The starting design is a 92-residue minibinder that lays two helices against its target, an N-acetyltransferase domain-containing protein from Gammaproteobacteria.

Starting design: SNEEEQKKAKKKFKGYKRRLKGFKQAIKELNDLEDLKLYKEVLEEEKEFLQKYVKKYLEKHELTEELKELLEEVKKLFKEAIELVEEKIKKN

Target: MVNENIVIRLAQDVDIPEVKQLLERYHAKNLAGEPRANGFVTTDMTEQQLSELSSAESGVVIAVDRSCDKVIGLLLGGSWEFLSPWPMFKYMASILNEYRYQGKKLDAASSYQYGPICVAEEYRGQGVGELLLEYQRKVFAPRYPVIVTFVNVLNPRSYAFHTRNQFEDVGFFNFNGNKYHMMALPTS

Modelled complex:
């Protein structure tokens, strides 16, 4: 059941500090006993980088609880070009054409990178993640027909979330000692 | 409409098949006890979610033969995945 106080929208510059804070709250270094399960190894962005992702690509979608005006969820997304400074995303872009989705090779021109998705623990189980995904799909559909993401093999809850939302597992890849599912979804 | 609900159920059951096949492949690679326990916990949660969905579906609809076959495949995959993770936990 969706909480009627939850609003999904694009982040504005005023929201960026809260977006950064939420990302850090669920970063692997801050989760006792669960660093293997969370997969935040390569998505460390500064507030400036988040502001640029938001302004240049509409790549920062947030969930806000209007009853207290707090950012309680986020979903990032960006072009492979924007994300190329991060080694993980540069690597993923370089191997996309080794995978097929719906009979076609993946490539950087026809896809974008989805993630991370974070929902504050107190708001989980209310459909917020699904709302974030649907909003990002609408934002990116004019630009890219395919969504690409990755899920650490050690994170079965994330895998379950993404398969529940119709992401297709297109195969494995390894990066920096970790094994990941590469997953794809049509943007519209 | 009834056709819309049949299409949604088909997507959900096919989604479970994909998810459980992925879980089985991942479990084969796992050796850490805590990682295996997490997979078992998630498998049990997902099994409960499916049981609740099917119960609600049957309150308003009947399963087509196609949906019955898909559901049976999903149930078999759940059994196989749970047995695999439990076997690896016992060996740990």
């Amino acid at each position: 059941m969706v909480n009627e106080n939850i609003v999904i929208r694009l982040a504005q510059d005023v929201d960026i500090p809260e977006v950064k804070q939420l990302l850090e709250r669920y970063h692997a270094k801050n989760l006792a006993g669960e660093p293997r399960a969370n997969g935040f190894v390569t998505t460390d962005m500064t507030e400036q980088q988040l502001s640029e992702l938001s302004s240049a690509e509409s790549g920062v979608v947030i969930a806000v609880d209007r009853s207290c005006d707090k950012v309680i969820g986020l979903l990032l997304g960006g072009s492979w070009e924007f994300l190329s400074p991060w080694p993980m995303f540069k690597y993923m872009a370089s191997i996309l054409n080794e995978y097929r989705y719906q009979g076609k090779k993946l490539d950087a021109a026809s896809s974008y990178q989805y993630g991370p998705i974070c929902v504050a623990e107190e708001y989980r189980g209310q459909g917020v993640g699904e709302l974030l995904l649907e909003y990002q799909r609408k934002v990116f559909a004019p630009r890219y027909p395919v969504i690409v993401t990755f899920v650490n093999v050690l994170n079965p809850r994330s895998y379950a979330f993404h398969t529940r939302n119709q992401f297709e597992d297109v195969g494995f890849f390894n990066f920096n000692g970790n094994k990941y599912h590469m997953m794809a979804l049509p943007t519209s | 409409s009834n056709e819309e609900e049949q299409k949604k159920a088909k997507k959900k059951f096919k989604g479970y098949k994909r998810r459980l096949k992925g879980f089985k492949q991942a479990i084969k690679e796992l050796n850490d006890l805590e990682d295996l326990k997490l997979y078992k916990e998630v498998l049990e949660e997902e099994k409960e979610f499916l049981q609740k969905y099917v119960k609600k579906y049957l309150e308003k609809h009947e399963l087509t033969e196609e949906l019955k076959e898909l559901l049976e495949e999903v149930k078999k995959l759940f059994k196989e995945a749970i047995e695999l993770v439990e076997e690896k936990i016992k060996k740990n």

The binder's Phe23, Leu38, Tyr39 and Val42 gather around target Pro156, while acidic side chains pair with target Arg36, Arg157 and Arg164. All structures and binding effects here are computed, and none has been measured. Each mutant is made from and compared with the reference, the best design so far.

Problem: How does the starting design respond to changing Arg19 to Ile in helix 1 and Phe49 to Leu in helix 2?

Solution: The mutant ranks higher and becomes the reference. Arg19 hydrogen-bonds to target Thr163 but sits near the like charge of Arg164. Isoleucine gives up that bond and a contact with target Tyr159, yet still rests against Ala160, Thr163 and Arg164, while binder Arg18 gains a bond to Thr163's backbone. Position 49 has no lasting target contact before or after. Relief of repulsion is a plausible cause, though neither substitution is tested alone.

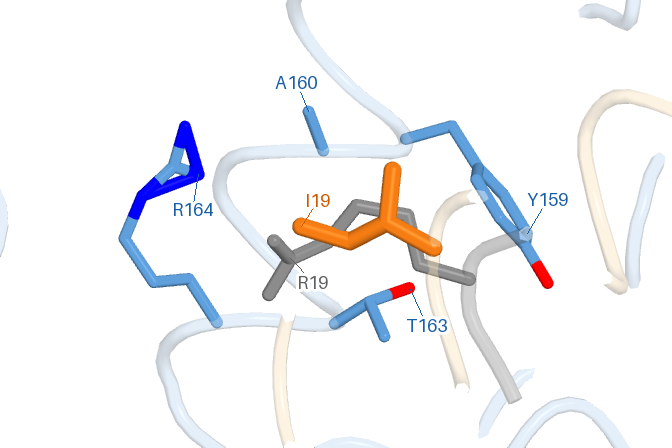
Arg19 to Ile near target Tyr159, Ala160, Thr163 and Arg164, with the old side chain gray, the new orange and target residues blue. Dashes in these pictures mark polar contacts in a single prediction; the text counts only contacts that most of the models share.

Problem: What follows from changing Ile19 to Leu and Phe23 to Val, both in helix 1?

Solution: This pair ranks far lower and is dropped. Position 19 trades target Arg164 for Tyr159, and the small valine keeps Tyr159 but no longer reaches Pro156. Binder Arg18 also loses target Thr163. Uncovering the proline may be costly, but either substitution could contribute.

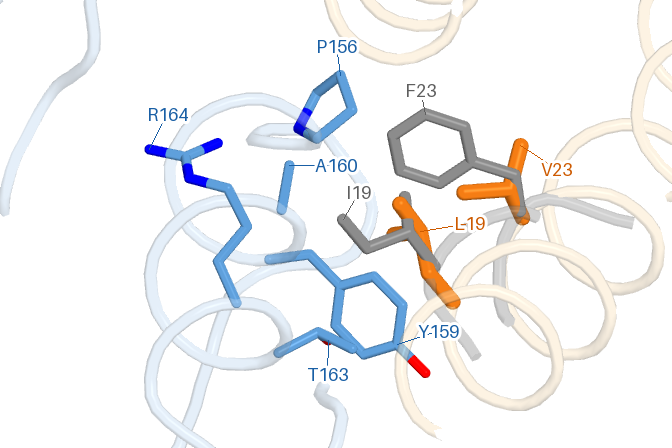
Ile19 to Leu and Phe23 to Val, with target Pro156, Tyr159, Ala160, Thr163 and Arg164.

Problem: What does changing Gly22 to Thr do in helix 1?

Solution: It is computed to be favorable and joins the reference. Glycine only grazes target Tyr159 and His181, whereas threonine lies against Tyr159 and hydrogen-bonds to it. Its methyl and hydroxyl groups suit a partly nonpolar, partly polar tyrosine, which seems to outweigh the loss of binder Arg18's bond to the target backbone.

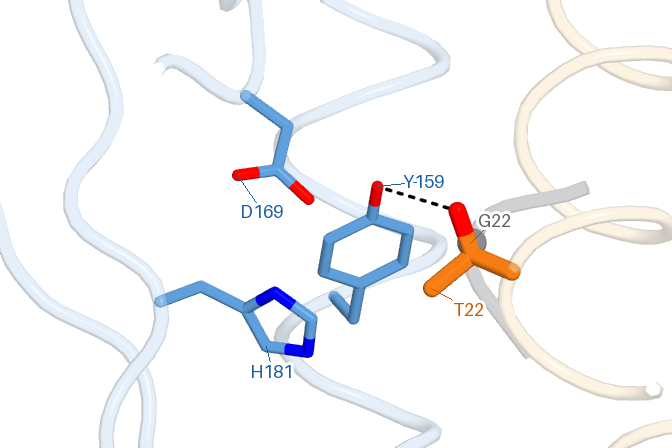
Gly22 to Thr beside target Tyr159, Asp169 and His181.

Problem: How does Asp35 to His fare in helix 2?

Solution: The mutant is expected to be a weaker binder, so aspartate stays. Both side chains touch target Leu154, but the mostly neutral histidine loses the salt bridge to target Arg36, which probably explains the decline.

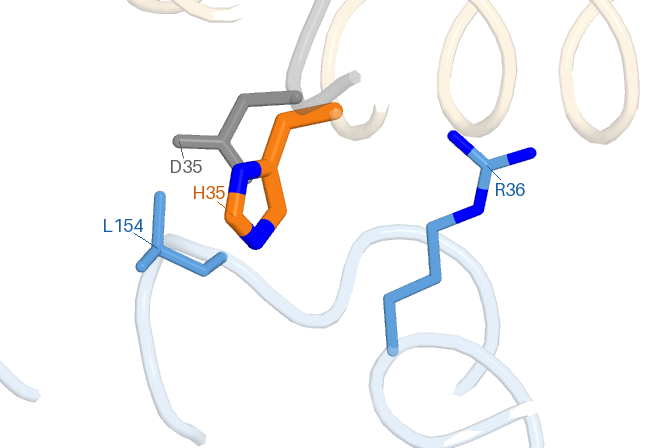
Asp35 to His with target Arg36 and Leu154.

Problem: What is the effect of Arg18 to Lys in helix 1?

Solution: The ranking hardly moves, and the reference stands. Lysine keeps the positive charge but only brushes target Thr163, suggesting that arginine's closer contact there adds little.

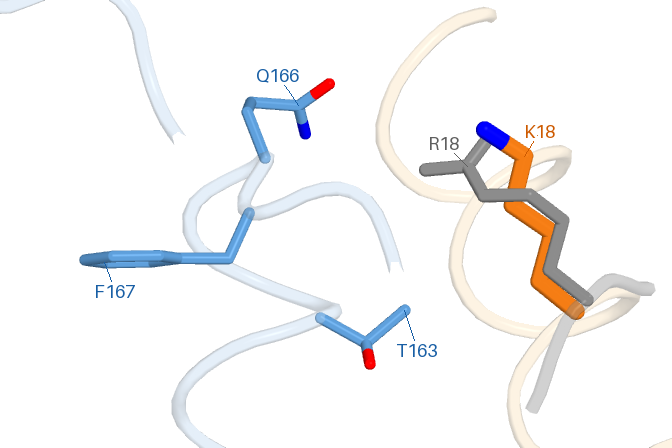
Arg18 to Lys near target Thr163, Gln166 and Phe167.

Problem: What comes of Phe23 to Leu in helix 1 with Glu41 to Trp in helix 2?

Solution: By the model, binding is far less likely, and neither is kept. Leucine retains target Pro156 but loses Tyr159. Tryptophan leans on target Arg157 but cannot replace glutamate's salt bridge. An aromatic contact and a charge pair vanish together, so their costs cannot be separated.

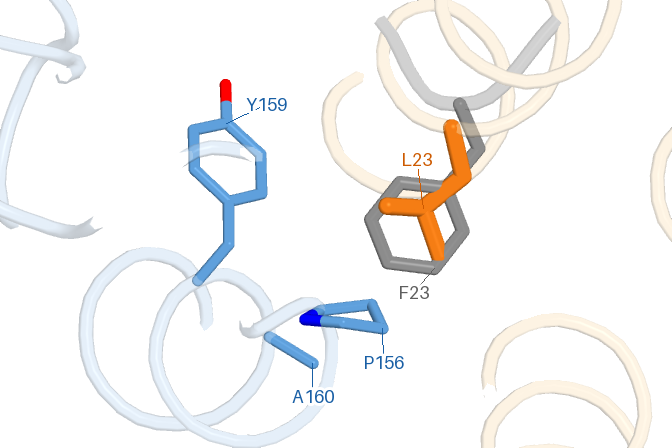
Phe23 to Leu beside target Pro156, Tyr159 and Ala160.

Problem: How does helix 2 take Tyr39 to Arg together with Val42 to Met?

Solution: The mutant ranks far lower and is set aside. In the reference, both positions touch target Pro156, and Val42 also meets target Arg157. The mutant cannot be placed reliably, so its contacts are unknown. Added positive charge near an arginine, or crowding by longer side chains, might be responsible.

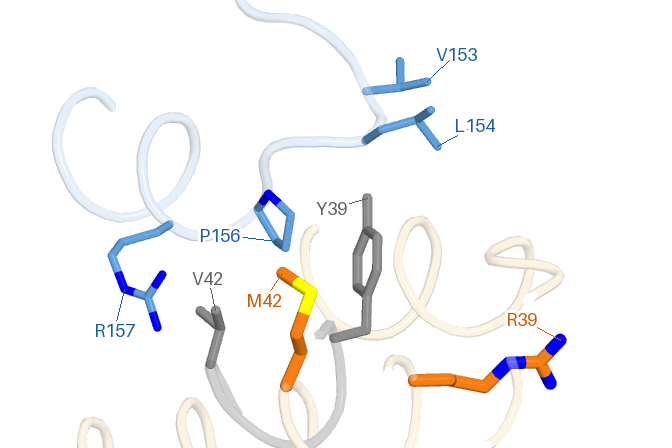
Tyr39 to Arg and Val42 to Met, overlaid on the reference pose, with target Val153, Leu154, Pro156 and Arg157.

Problem: What about Tyr39 to Phe by itself?

Solution: It is computed to be about neutral, and tyrosine stays. Removing the hydroxyl removes a hydrogen bond to the backbone of target Val153, but the ring still covers Pro156 and now meets Leu154. The bond may be dispensable, or the new contact may offset it.

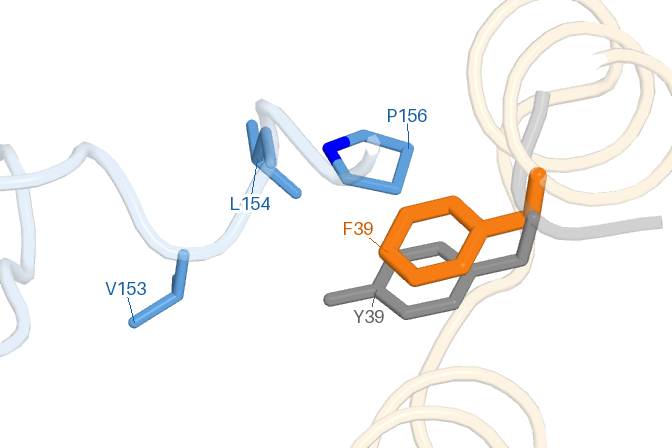
Tyr39 to Phe with target Val153, Leu154 and Pro156.

Problem: What does a charge reversal in helix 2, Lys37 to Glu, bring?

Solution: Predicted binding is about the same, and the reference is retained. Neither side chain holds a contact with the target, which probably makes the charge here unimportant.

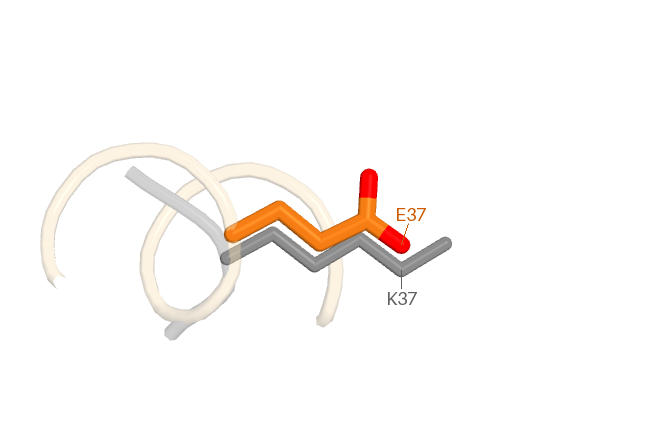
Lys37 to Glu, with no target residue near enough to draw.

Problem: Where does Glu34 to Asp, also in helix 2, rank?

Solution: It ranks about level with the reference and is not adopted. Glutamate has no consistent partner, and the shorter aspartate only skims target Arg36, forming no salt bridge.

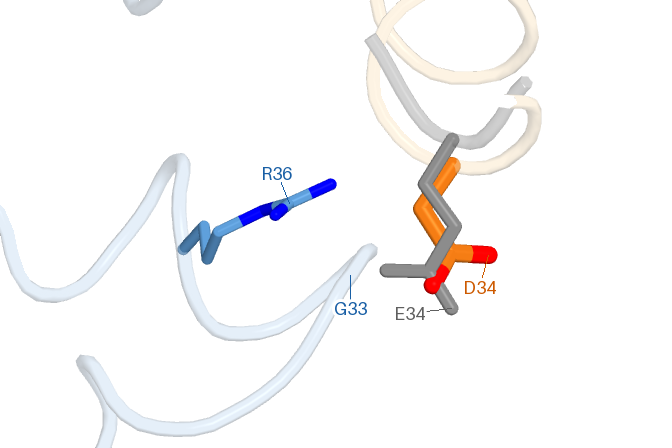
Glu34 to Asp near target Gly33 and Arg36.

Problem: What happens with Phe23 to Met in helix 1?

Solution: A much weaker binder is expected, so phenylalanine remains. Its ring spans target Pro156 and Tyr159, whereas methionine scarcely reaches the proline and misses the tyrosine. Binder Asp35 also slips off target Leu154. This single substitution isolates position 23 and suggests that a flexible hydrophobic chain cannot stand in for the broad, rigid ring.

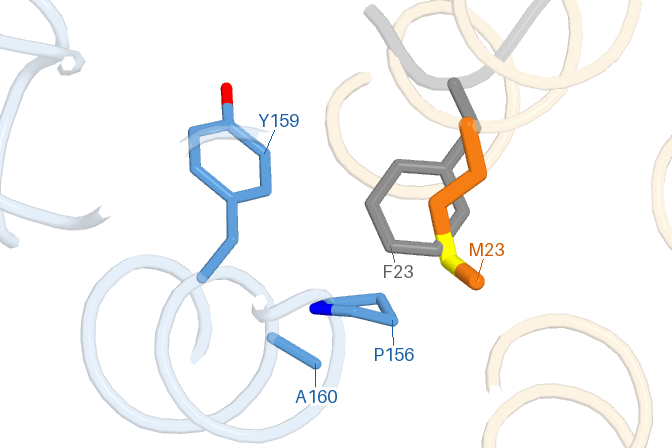
Phe23 to Met beside target Pro156, Tyr159 and Ala160.

Problem: How do Arg18 to Tyr in helix 1 and Val42 to Ala in helix 2 fare together?

Solution: They are computed to be unfavorable and are discarded. Tyrosine makes only glancing contact with target Thr163, and alanine keeps Pro156 but falls short of Arg157. Since lysine at position 18 loosens the same contact without harm, the smaller side chain at 42 is the likelier cause, though that is unproven.

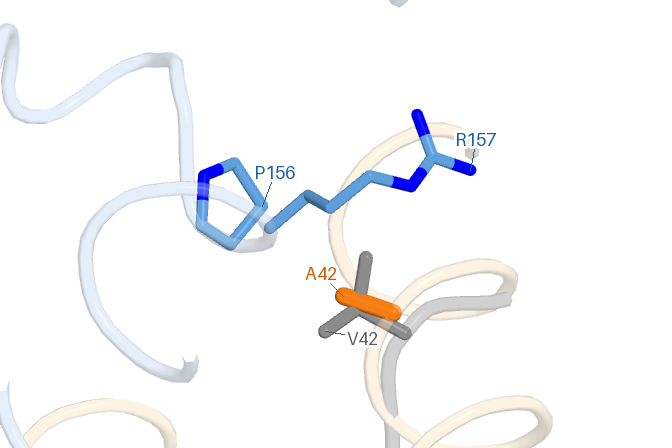
Val42 to Ala with target Pro156 and Arg157.

Problem: What if the substitutions are instead Arg18 to Asn and Val42 to Asn?

Solution: The ranking falls sharply, and the reference holds. Asn18 leaves target Thr163. Asn42 still touches target Pro156 and Arg157, but binder Glu41 loses its salt bridge to that arginine. A polar amide may be poorly suited to valine's nonpolar niche, although position 18 could share the blame.

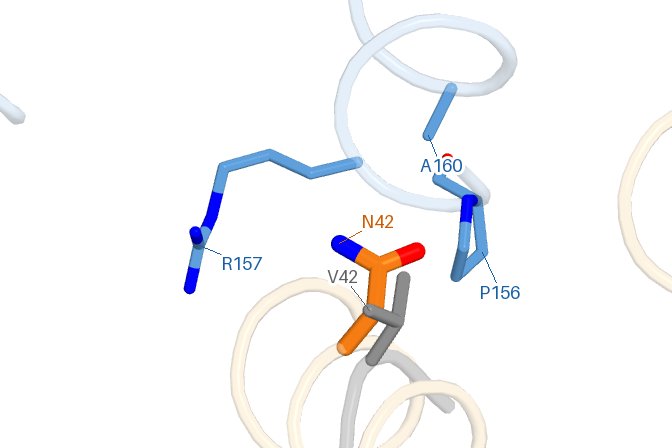
Val42 to Asn near target Pro156, Arg157 and Ala160.

Problem: What results from Arg18 to Met in helix 1 with Glu46 to Arg in helix 2?

Solution: The model finds this mutant far less likely to bind, and it is dropped. Glu46 rests against target Ala160 and forms a salt bridge with Arg164. An arginine here would plausibly turn attraction into repulsion, but the mutant's placement is too uncertain to show contacts, and neither substitution is isolated.

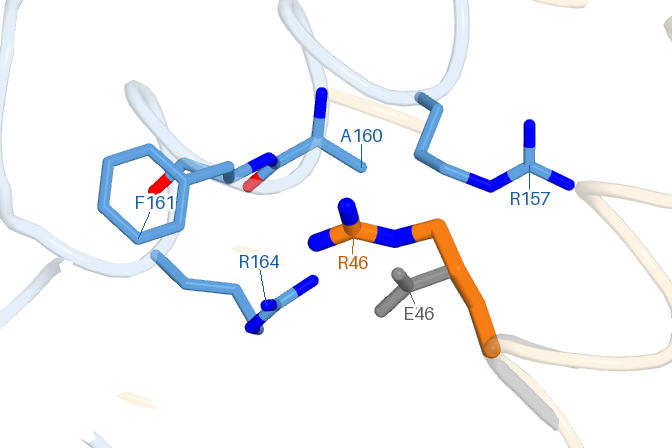
Glu46 to Arg, overlaid on the reference pose, with target Arg157, Ala160, Phe161 and Arg164.

Problem: How does Tyr16 to Ile in helix 1 compare?

Solution: Expected binding is essentially unchanged, and tyrosine stays. A faint contact with target Arg164 disappears, while binder Lys11 picks up target Gln166. Both appear peripheral to the interface.

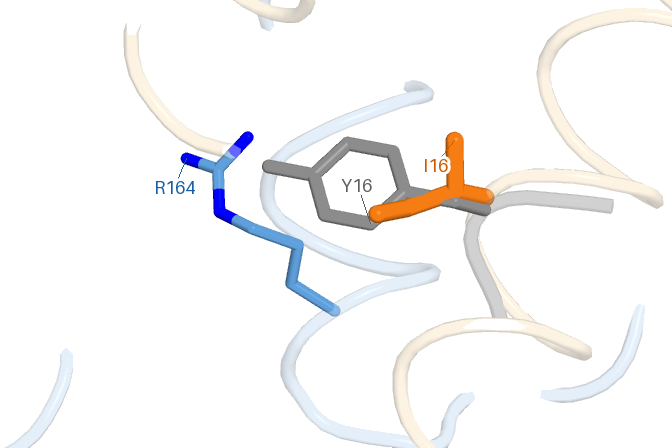
Tyr16 to Ile near target Arg164.

Problem: What do Arg18 to Pro in helix 1 and Glu34 to Gln in helix 2 do?

Solution: The pair ranks lower and is not kept. Proline loses target Thr163, and glutamine gains only a light touch on target Arg36. These small shifts hardly explain the result. Proline, lacking a backbone amide hydrogen, may disturb the helix.

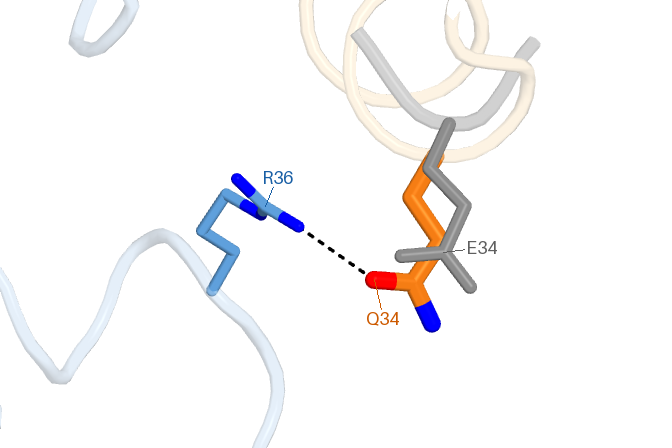
Glu34 to Gln beside target Arg36.

Problem: What is the outcome of Leu38 to Met in helix 2?

Solution: By the model, the mutant is about as likely to bind, and leucine stays. Methionine preserves the nonpolar contact with target Pro156 and also reaches target Ala37, to no evident benefit.

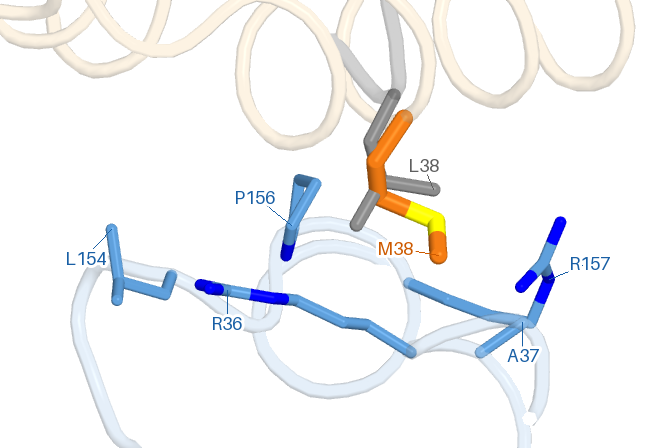
Leu38 to Met among target Arg36, Ala37, Leu154, Pro156 and Arg157.

The best design overall carries Arg19 to Ile, Gly22 to Thr and Phe49 to Leu. It ranks far higher than the start, and its interface is predicted with confidence.

Final design: SNEEEQKKAKKKFKGYKRILKTFKQAIKELNDLEDLKLYKEVLEEEKELLQKYVKKYLEKHELTEELKELLEEVKKLFKEAIELVEEKIKKN

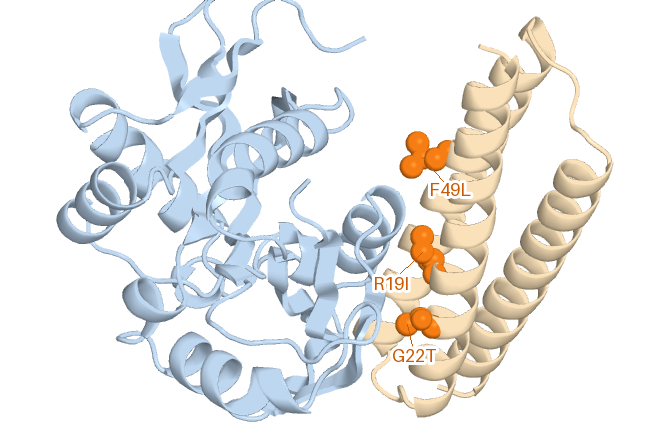
The final complex, with the target pale blue, the binder pale orange and side chains that differ from the start as orange spheres.

For this target, the predictions favor a nonpolar cover over Pro156 and Tyr159. In the binder, that means phenylalanine at 23, probably a compact hydrophobic valine at 42, tyrosine or phenylalanine at 39, and leucine or methionine at 38. Threonine at 22 adds packing and a hydrogen bond to target Tyr159. Uncharged isoleucine appears to suit position 19, though it arrives together with Leu49.

Around this core, the predictions favor acids facing the target's basic residues: binder Asp35 with Arg36, Glu41 and Glu45 with Arg157, and Glu46 with Arg164. The final model also pairs binder Glu29 with target Lys179. Of these acids, only Asp35 is tested alone.

The predictions argue against removing the ring at 23 or the charge at 35. On the less certain evidence of paired substitutions, they also disfavor alanine, asparagine or methionine at 42, arginine at 39 or 46, tryptophan at 41 and proline at 18. The single substitutions tried at 16, 18, 34 and 37 make little predicted difference.